Researcher: Which surface of the target does this antibody Fv cover? The target is a LexA repressor DNA-binding domain-containing protein from the Brucella/Ochrobactrum group.

Target: MNTLTPKQKEALDFIKGYIAANGYGPSYDEIRVGLGFSSRTSGHRLVHSLVKRGAIEKPAGLARCYSFPKGRAA

Starting Fv: VH: QVQLVQSGAEVKKPGASVKVSCKASGYTFTDDDMHWVRQAPGQGLEWMGRIDPEDGEAKYAPRLQDRVTMTRDTSTSTVYMELSSLRSEDTAVYYCARFITGYRVRGAGSDYWGQGTTVTVSS VL: DVVMTQSPLSLPVTLGQPASISCKSSQSLLFANPFDFLNWFQQRPGQSPRRLIYKASIRDSGVPDRFSGSGSGTDFTLKISRVEAEDVGVYYCMQSSEDPHTFGQGTRLEIK

Modelled complex:
């Protein structure tokens, strides 16, 4: 069952692809720029939404660190 | 299906203002930026700006930023582009467009354009 | 602003022959993920524009496979492997790496 909106799914896939290519996660501004959004807060809003939906875990205060819950997240 | 329907043609005198509307349907209005692109007769495309419908934050082309304002009304799923202090060189077809210009996992459904609104500025 | 330069500006082509359009940016469009912020648009006579290619090389939905994009960084190419009558129109590259987004001057493709 897919609990993510299309926008959230694209953000999740972007974050995963960024990590696969770079070995670390994107900043909030890199998420905004990479996904093509104009709003300065869009990266933060998307990450917050993904955390609320249980698709990612984002440690407070650790820039560029993301983890992905097993099983249902992918 | 996604539709972008623009307001009708306008004839204006130099120094006036014009406000063009673009009503969106068939997708979640606040998910994607709306772009405005214009085309003078016989000329190429000029990007005017974009607006995030969720919070109303807009980015404008520097050549136009003193004269252009973009707004939205989420209750009617409509964006507006207002251009003031009109000059003859502002005569153009004005398009609203939803296109995602960054990362895309899927290719489907990313590019939609309004029918265009002709604005004629003449004395 | 990022300047986008297309060549040629006018491209007469015989039906069934290949066509190639160049687009050069004044700065790199490459992002870290990696992909390039380069888009190609087609505008047929009397119609609104339509996107053909995004991320420099990925065809948009419903775009025939005779269209292909290539290049990275500052140099990009749109190719049509075999030109058809419906391909008549103007082709624009556009960068989306920075605001303002900027278009090339356009390339008019005509059947000769």

Modeller: It covers a hydrophobic helical patch around Phe14 and Tyr18, the acidic Glu10 and Asp13, and the Gly36 to Arg40 loop, with Lys7 and Arg45 nearby. Structures and binding effects alike are computed, not measured. Antibody residues carry H: or L:, target residues have no prefix, and numbering is sequential along each chain. Each step is compared with the best design so far, the reference.

Researcher: What does H:p.Arg50Ser do?

Modeller: Predicted affinity falls. H:Arg50 hydrogen-bonds to the Gly36 backbone and rests against Ser38, which may outweigh repulsion from nearby Arg32. The variant cannot be placed reliably, so the serine's contacts are unknown.

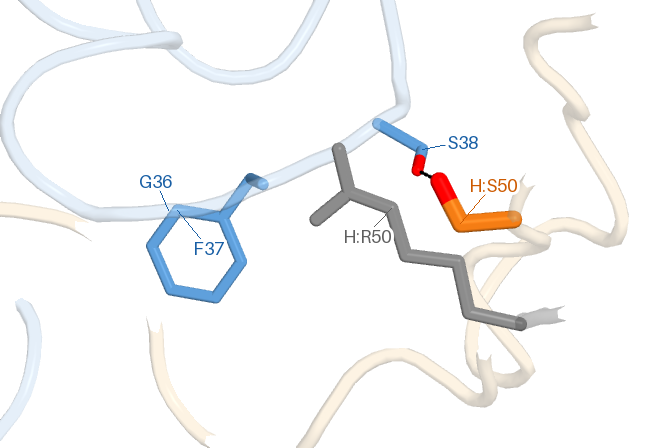
H:p.Arg50Ser beside Gly36, Phe37 and Ser38, with the old side chain gray, the new one orange and target residues blue. The close-ups each come from a single predicted structure, whose polar contacts are dashed; the description keeps to bonds found in a majority of the models.

Researcher: And H:p.Asp52Asn + H:p.Glu57Arg?

Modeller: The pair is predicted to be very damaging. H:Asp52 and H:Glu57 form salt bridges with Arg45 and Arg40, respectively. No dependable pose emerges, but neutralizing one acid and reversing the other's charge probably suits this basic patch poorly.

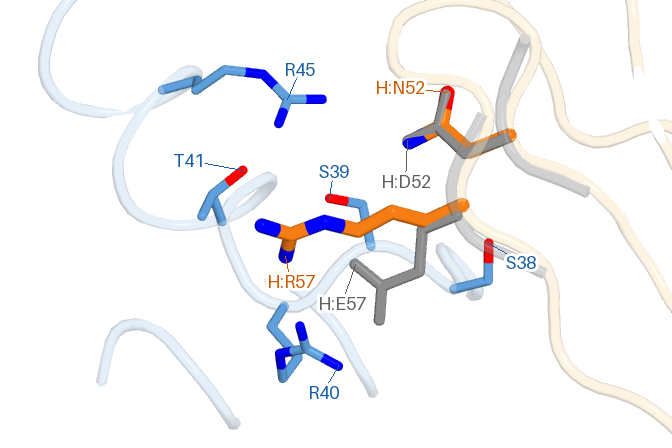
H:p.Asp52Asn + H:p.Glu57Arg near Ser39, Arg40 and Arg45.

Researcher: What about H:p.Ile100Ser?

Modeller: It is predicted to destabilize the complex greatly. H:Ile100 only grazes Leu35, and the variant's placement is uncertain, so contacts don't explain this. The isoleucine may support the shape of CDR-H3.

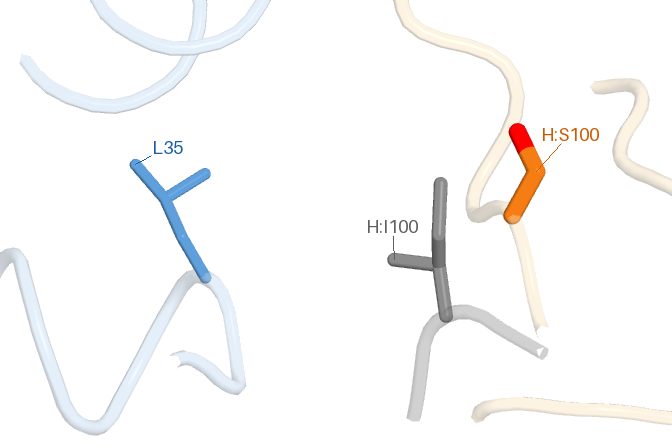
H:p.Ile100Ser beside Leu35.

Researcher: How does H:p.Glu54Trp + H:p.Tyr103Trp fare?

Modeller: Predicted affinity falls steeply. H:Glu54 pairs with Lys7 and Arg45, while H:Tyr103 lies against Asp13, Phe14 and Leu35 and shares a backbone hydrogen bond with Gly34. Lost charge or added bulk could be responsible, but there is no trustworthy pose to consult.

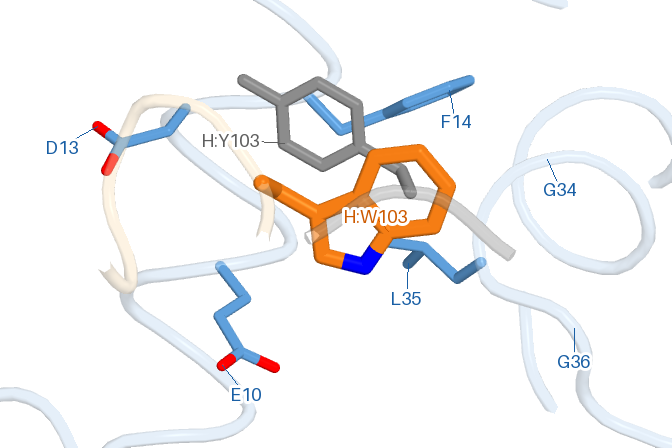
H:p.Tyr103Trp among Asp13, Phe14, Gly34 and Leu35.

Researcher: What happens with H:p.Arg50Ser + L:p.Ser97Leu?

Modeller: This is predicted to stabilize the complex and becomes the reference. H:Ser50 gives up the Gly36 bond, escapes Arg32 and hydrogen-bonds to Ser38. L:Leu97 brushes Val33, where serine had no lasting contact. Since H:Ser50 alone is unfavorable, the leucine appears to supply the benefit, though so light a contact hardly explains it.

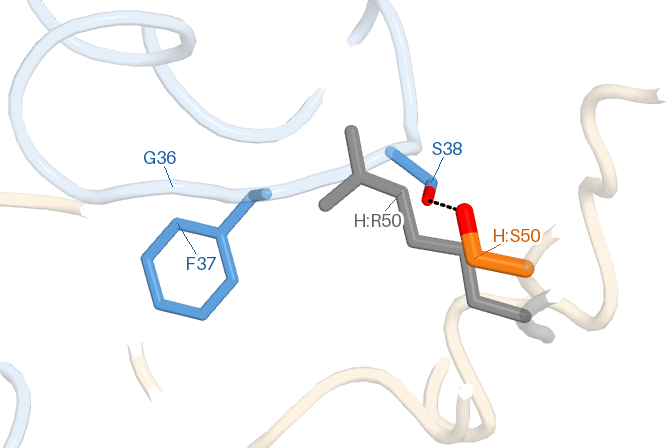
H:p.Arg50Ser next to Gly36, Phe37 and Ser38.

Researcher: And H:p.Val105Ser?

Modeller: Predicted affinity rises, and the mutation is kept. Valine merely skims Glu10 and Asp13, whereas serine hydrogen-bonds to Glu10. A polar donor seems a better match for these acids than a hydrocarbon.

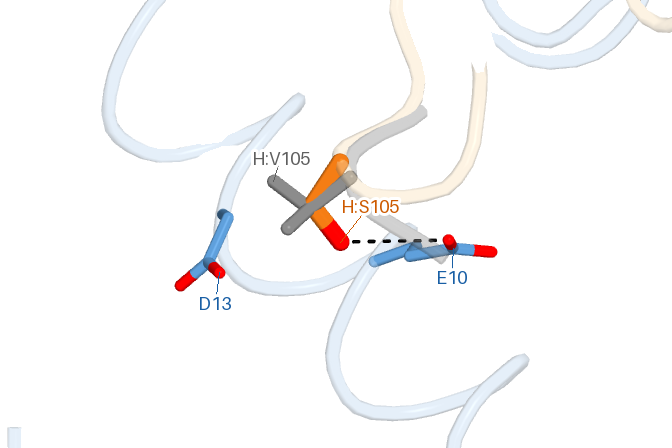
H:p.Val105Ser beside Glu10 and Asp13.

Researcher: Next door, what does H:p.Arg104Thr do?

Modeller: It is predicted to be damaging, so arginine stays. H:Arg104 forms a salt bridge with Glu10 and lies against Leu35 and Phe37. Threonine manages only a hydrogen bond to Glu10, and H:Ser105 loses its own. Both charge and reach probably matter.

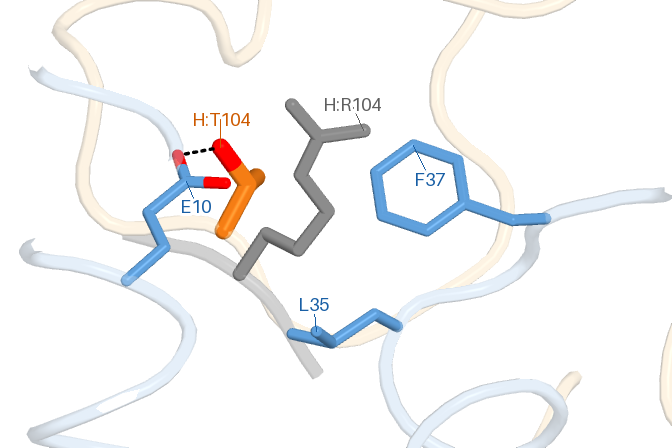
H:p.Arg104Thr with Glu10, Leu35 and Phe37.

Researcher: What about H:p.Lys59Arg + H:p.Gly102Leu?

Modeller: Together they are predicted to destabilize the complex severely, and no reliable pose results. H:Lys59 touches Ser38 near the like-charged Arg32, and H:Gly102 sits just against Gly34, Leu35 and Gly36. Leucine may not fit there, although this step cannot separate the mutations.

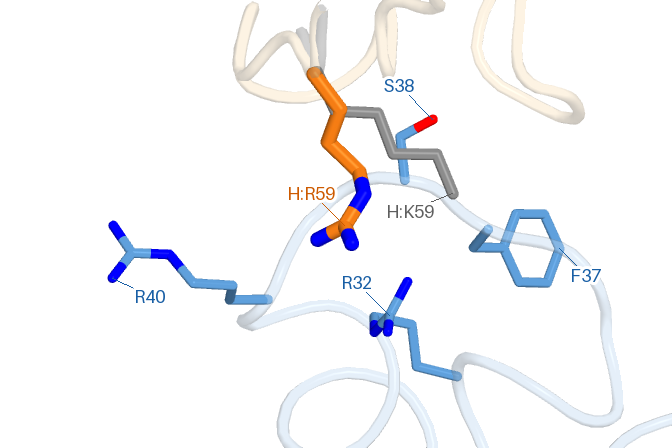
H:p.Lys59Arg near Arg32, Ser38 and Arg40.

Researcher: In the light chain, how does L:p.Phe31Lys fare?

Modeller: Predicted affinity falls. The ring of L:Phe31 covers Phe14, Glu30, Val33 and Gly34, while lysine finds no stable partner, even in Glu30. This mostly nonpolar spot seems to prefer a hydrophobic side chain.

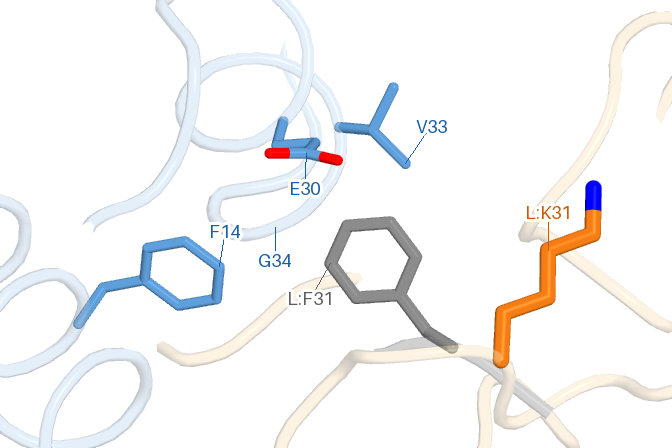
L:p.Phe31Lys among Phe14, Glu30, Val33 and Gly34.

Researcher: And L:p.Pro34Leu?

Modeller: That is predicted to be advantageous and joins the reference. Proline scarcely reaches Ala21, but leucine nestles against Phe14, Tyr18 and Ala21, plausibly burying more hydrophobic surface. L:Asn33 also gains a hydrogen bond to Asn22.

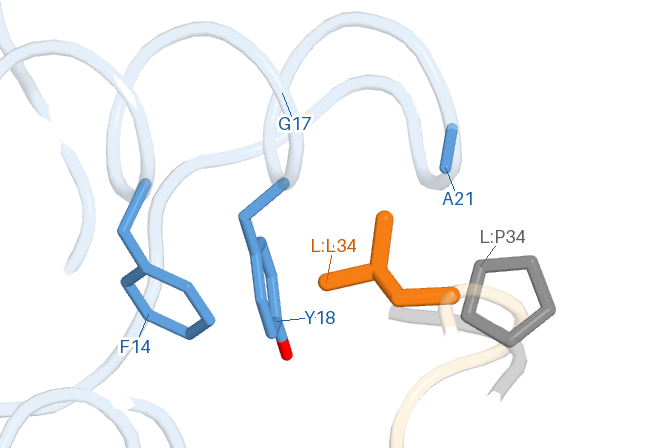
L:p.Pro34Leu beside Phe14, Gly17, Tyr18 and Ala21.

Researcher: What follows from H:p.Tyr103Arg + L:p.Leu34Phe?

Modeller: A large fall in predicted affinity. H:Arg103 gains a salt bridge with Asp13 but sits near Lys9 and loses tyrosine's Phe14 contact and Gly34 backbone bond. Neighboring H:Arg104 loses packing too. L:Phe34 keeps leucine's partners and adds Gly17, so suspicion falls on the arginine, though neither mutation is tested alone.

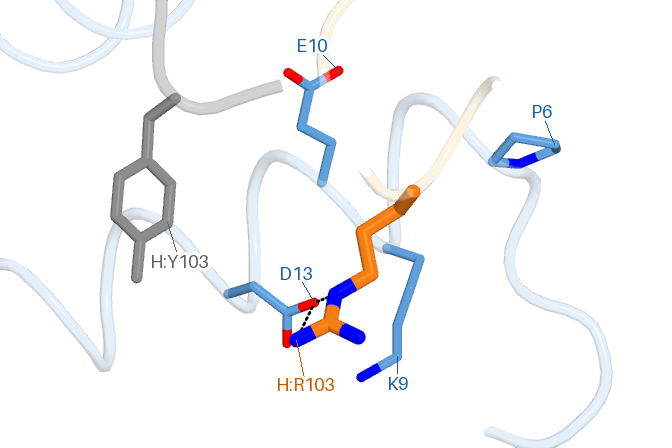
H:p.Tyr103Arg near Lys9, Glu10 and Asp13.

Researcher: What about H:p.Ser50Arg + H:p.Ser105Asn?

Modeller: The pair is predicted to stabilize the complex, and both carry forward. H:Arg50 regains the Gly36 backbone bond, despite Arg32 nearby. H:Ser105 only brushes Glu10 in the outgoing reference, whereas asparagine presses against it, bonds to it through the backbone and hydrogen-bonds to Asp13. Either mutation, or both, could account for the gain.

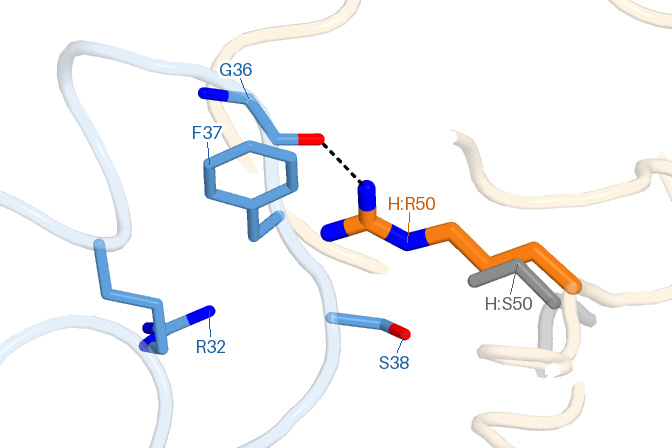
H:p.Ser50Arg with Arg32, Gly36 and Ser38.

Researcher: How does L:p.Leu34His do?

Modeller: It is predicted to be highly damaging. Histidine keeps the contact with Gly17 but loses Phe14, Tyr18 and Ala21. A polar ring is probably a poor substitute for leucine on this greasy helix face.

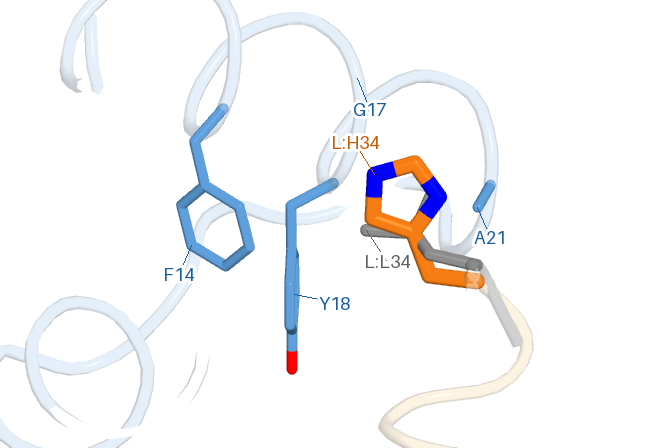
L:p.Leu34His beside Phe14, Gly17, Tyr18 and Ala21.

Researcher: And H:p.Arg104Thr + H:p.Arg106Glu?

Modeller: Predicted affinity falls sharply. Both arginines form salt bridges with Glu10 in the reference. H:Thr104 bonds to Asp13 instead, H:Glu106 holds no steady contact, and H:Glu54 loses its salt bridges as well. Stripping positive charge from a loop facing acids is a likely cause.

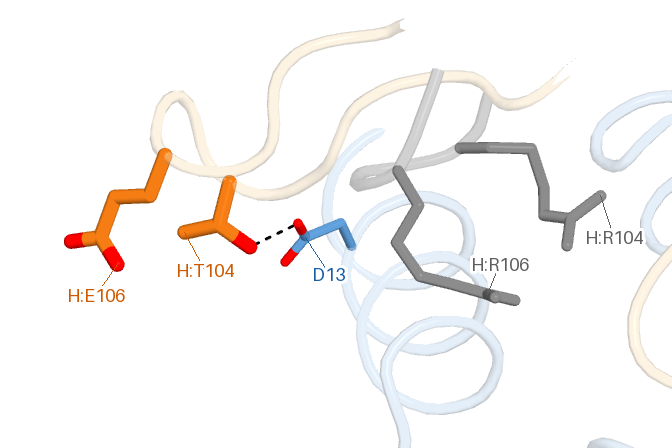
H:p.Arg104Thr + H:p.Arg106Glu near Asp13.

Researcher: What does H:p.Asp33Thr do?

Modeller: It is predicted to destabilize the complex strongly. H:Asp33 hydrogen-bonds to both the backbone and side chain of Ser38, while threonine keeps only the backbone bond. The bridge from H:Asp52 to Arg45 also disappears, suggesting that H:Asp33 helps position the surrounding interface.

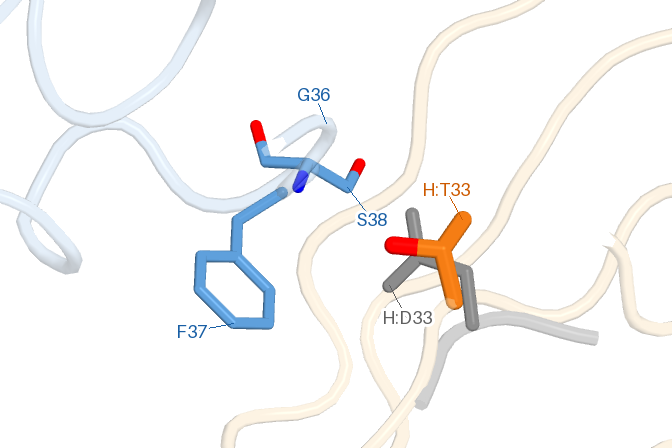
H:p.Asp33Thr beside Gly36, Phe37 and Ser38.

Researcher: And H:p.Glu54Arg?

Modeller: This reversal is predicted to be damaging. Glutamate pairs with Lys7 and Arg45, whereas arginine, though it leans on Arg45, presumably repels both. H:Asp55 also loses its salt bridge to Arg45.

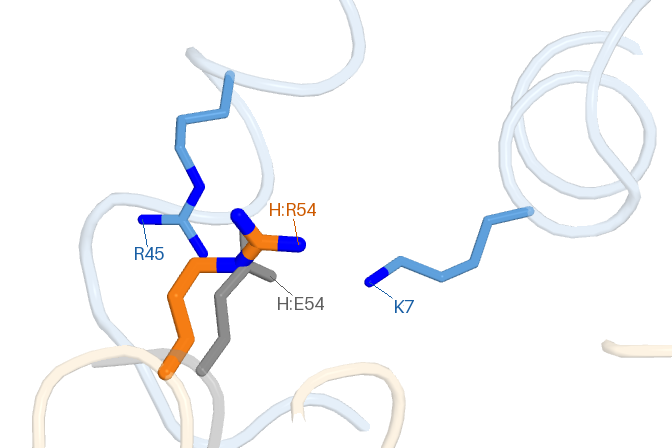
H:p.Glu54Arg near Lys7 and Arg45.

Researcher: Which design comes out best overall?

Modeller: The one differing from the start by H:p.Val105Asn + L:p.Pro34Leu + L:p.Ser97Leu, with H:Arg50 restored. Its predicted affinity is far higher than the start's, and its modelled interface carries moderate confidence.

Best Fv: VH: QVQLVQSGAEVKKPGASVKVSCKASGYTFTDDDMHWVRQAPGQGLEWMGRIDPEDGEAKYAPRLQDRVTMTRDTSTSTVYMELSSLRSEDTAVYYCARFITGYRNRGAGSDYWGQGTTVTVSS VL: DVVMTQSPLSLPVTLGQPASISCKSSQSLLFANLFDFLNWFQQRPGQSPRRLIYKASIRDSGVPDRFSGSGSGTDFTLKISRVEAEDVGVYYCMQSLEDPHTFGQGTRLEIK

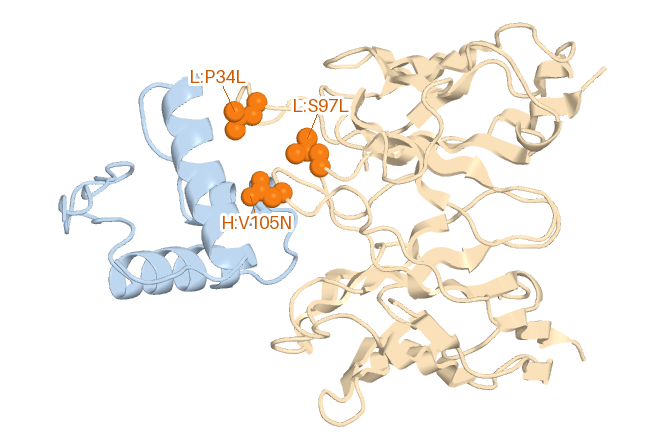
The whole complex, with the target pale blue, the binder pale orange and side chains that differ from the start as orange spheres.

Researcher: So what does this target want from a binder?

Modeller: The predictions favor matching each patch's chemistry. Lys7, Arg40 and Arg45 suit the acids H:Asp52, H:Glu54, H:Asp55 and H:Glu57, while the loop around Ser38 takes hydrogen bonds from H:Asp33 and H:Arg50. The acidic Glu10 and Asp13 patch suits H:Arg104 and H:Arg106, with a polar donor such as H:Asn105 between them. The hydrophobic face favors the rings of H:Tyr103 and L:Phe31, the aliphatic L:Leu34 and, apparently, L:Leu97 near Val33.

They argue against reversing those charges, putting polar side chains on the hydrophobic face, or replacing H:Ile100 with something small and polar. Extra bulk at H:Gly102 or H:Tyr103 also looks risky, though that evidence comes only from paired mutations.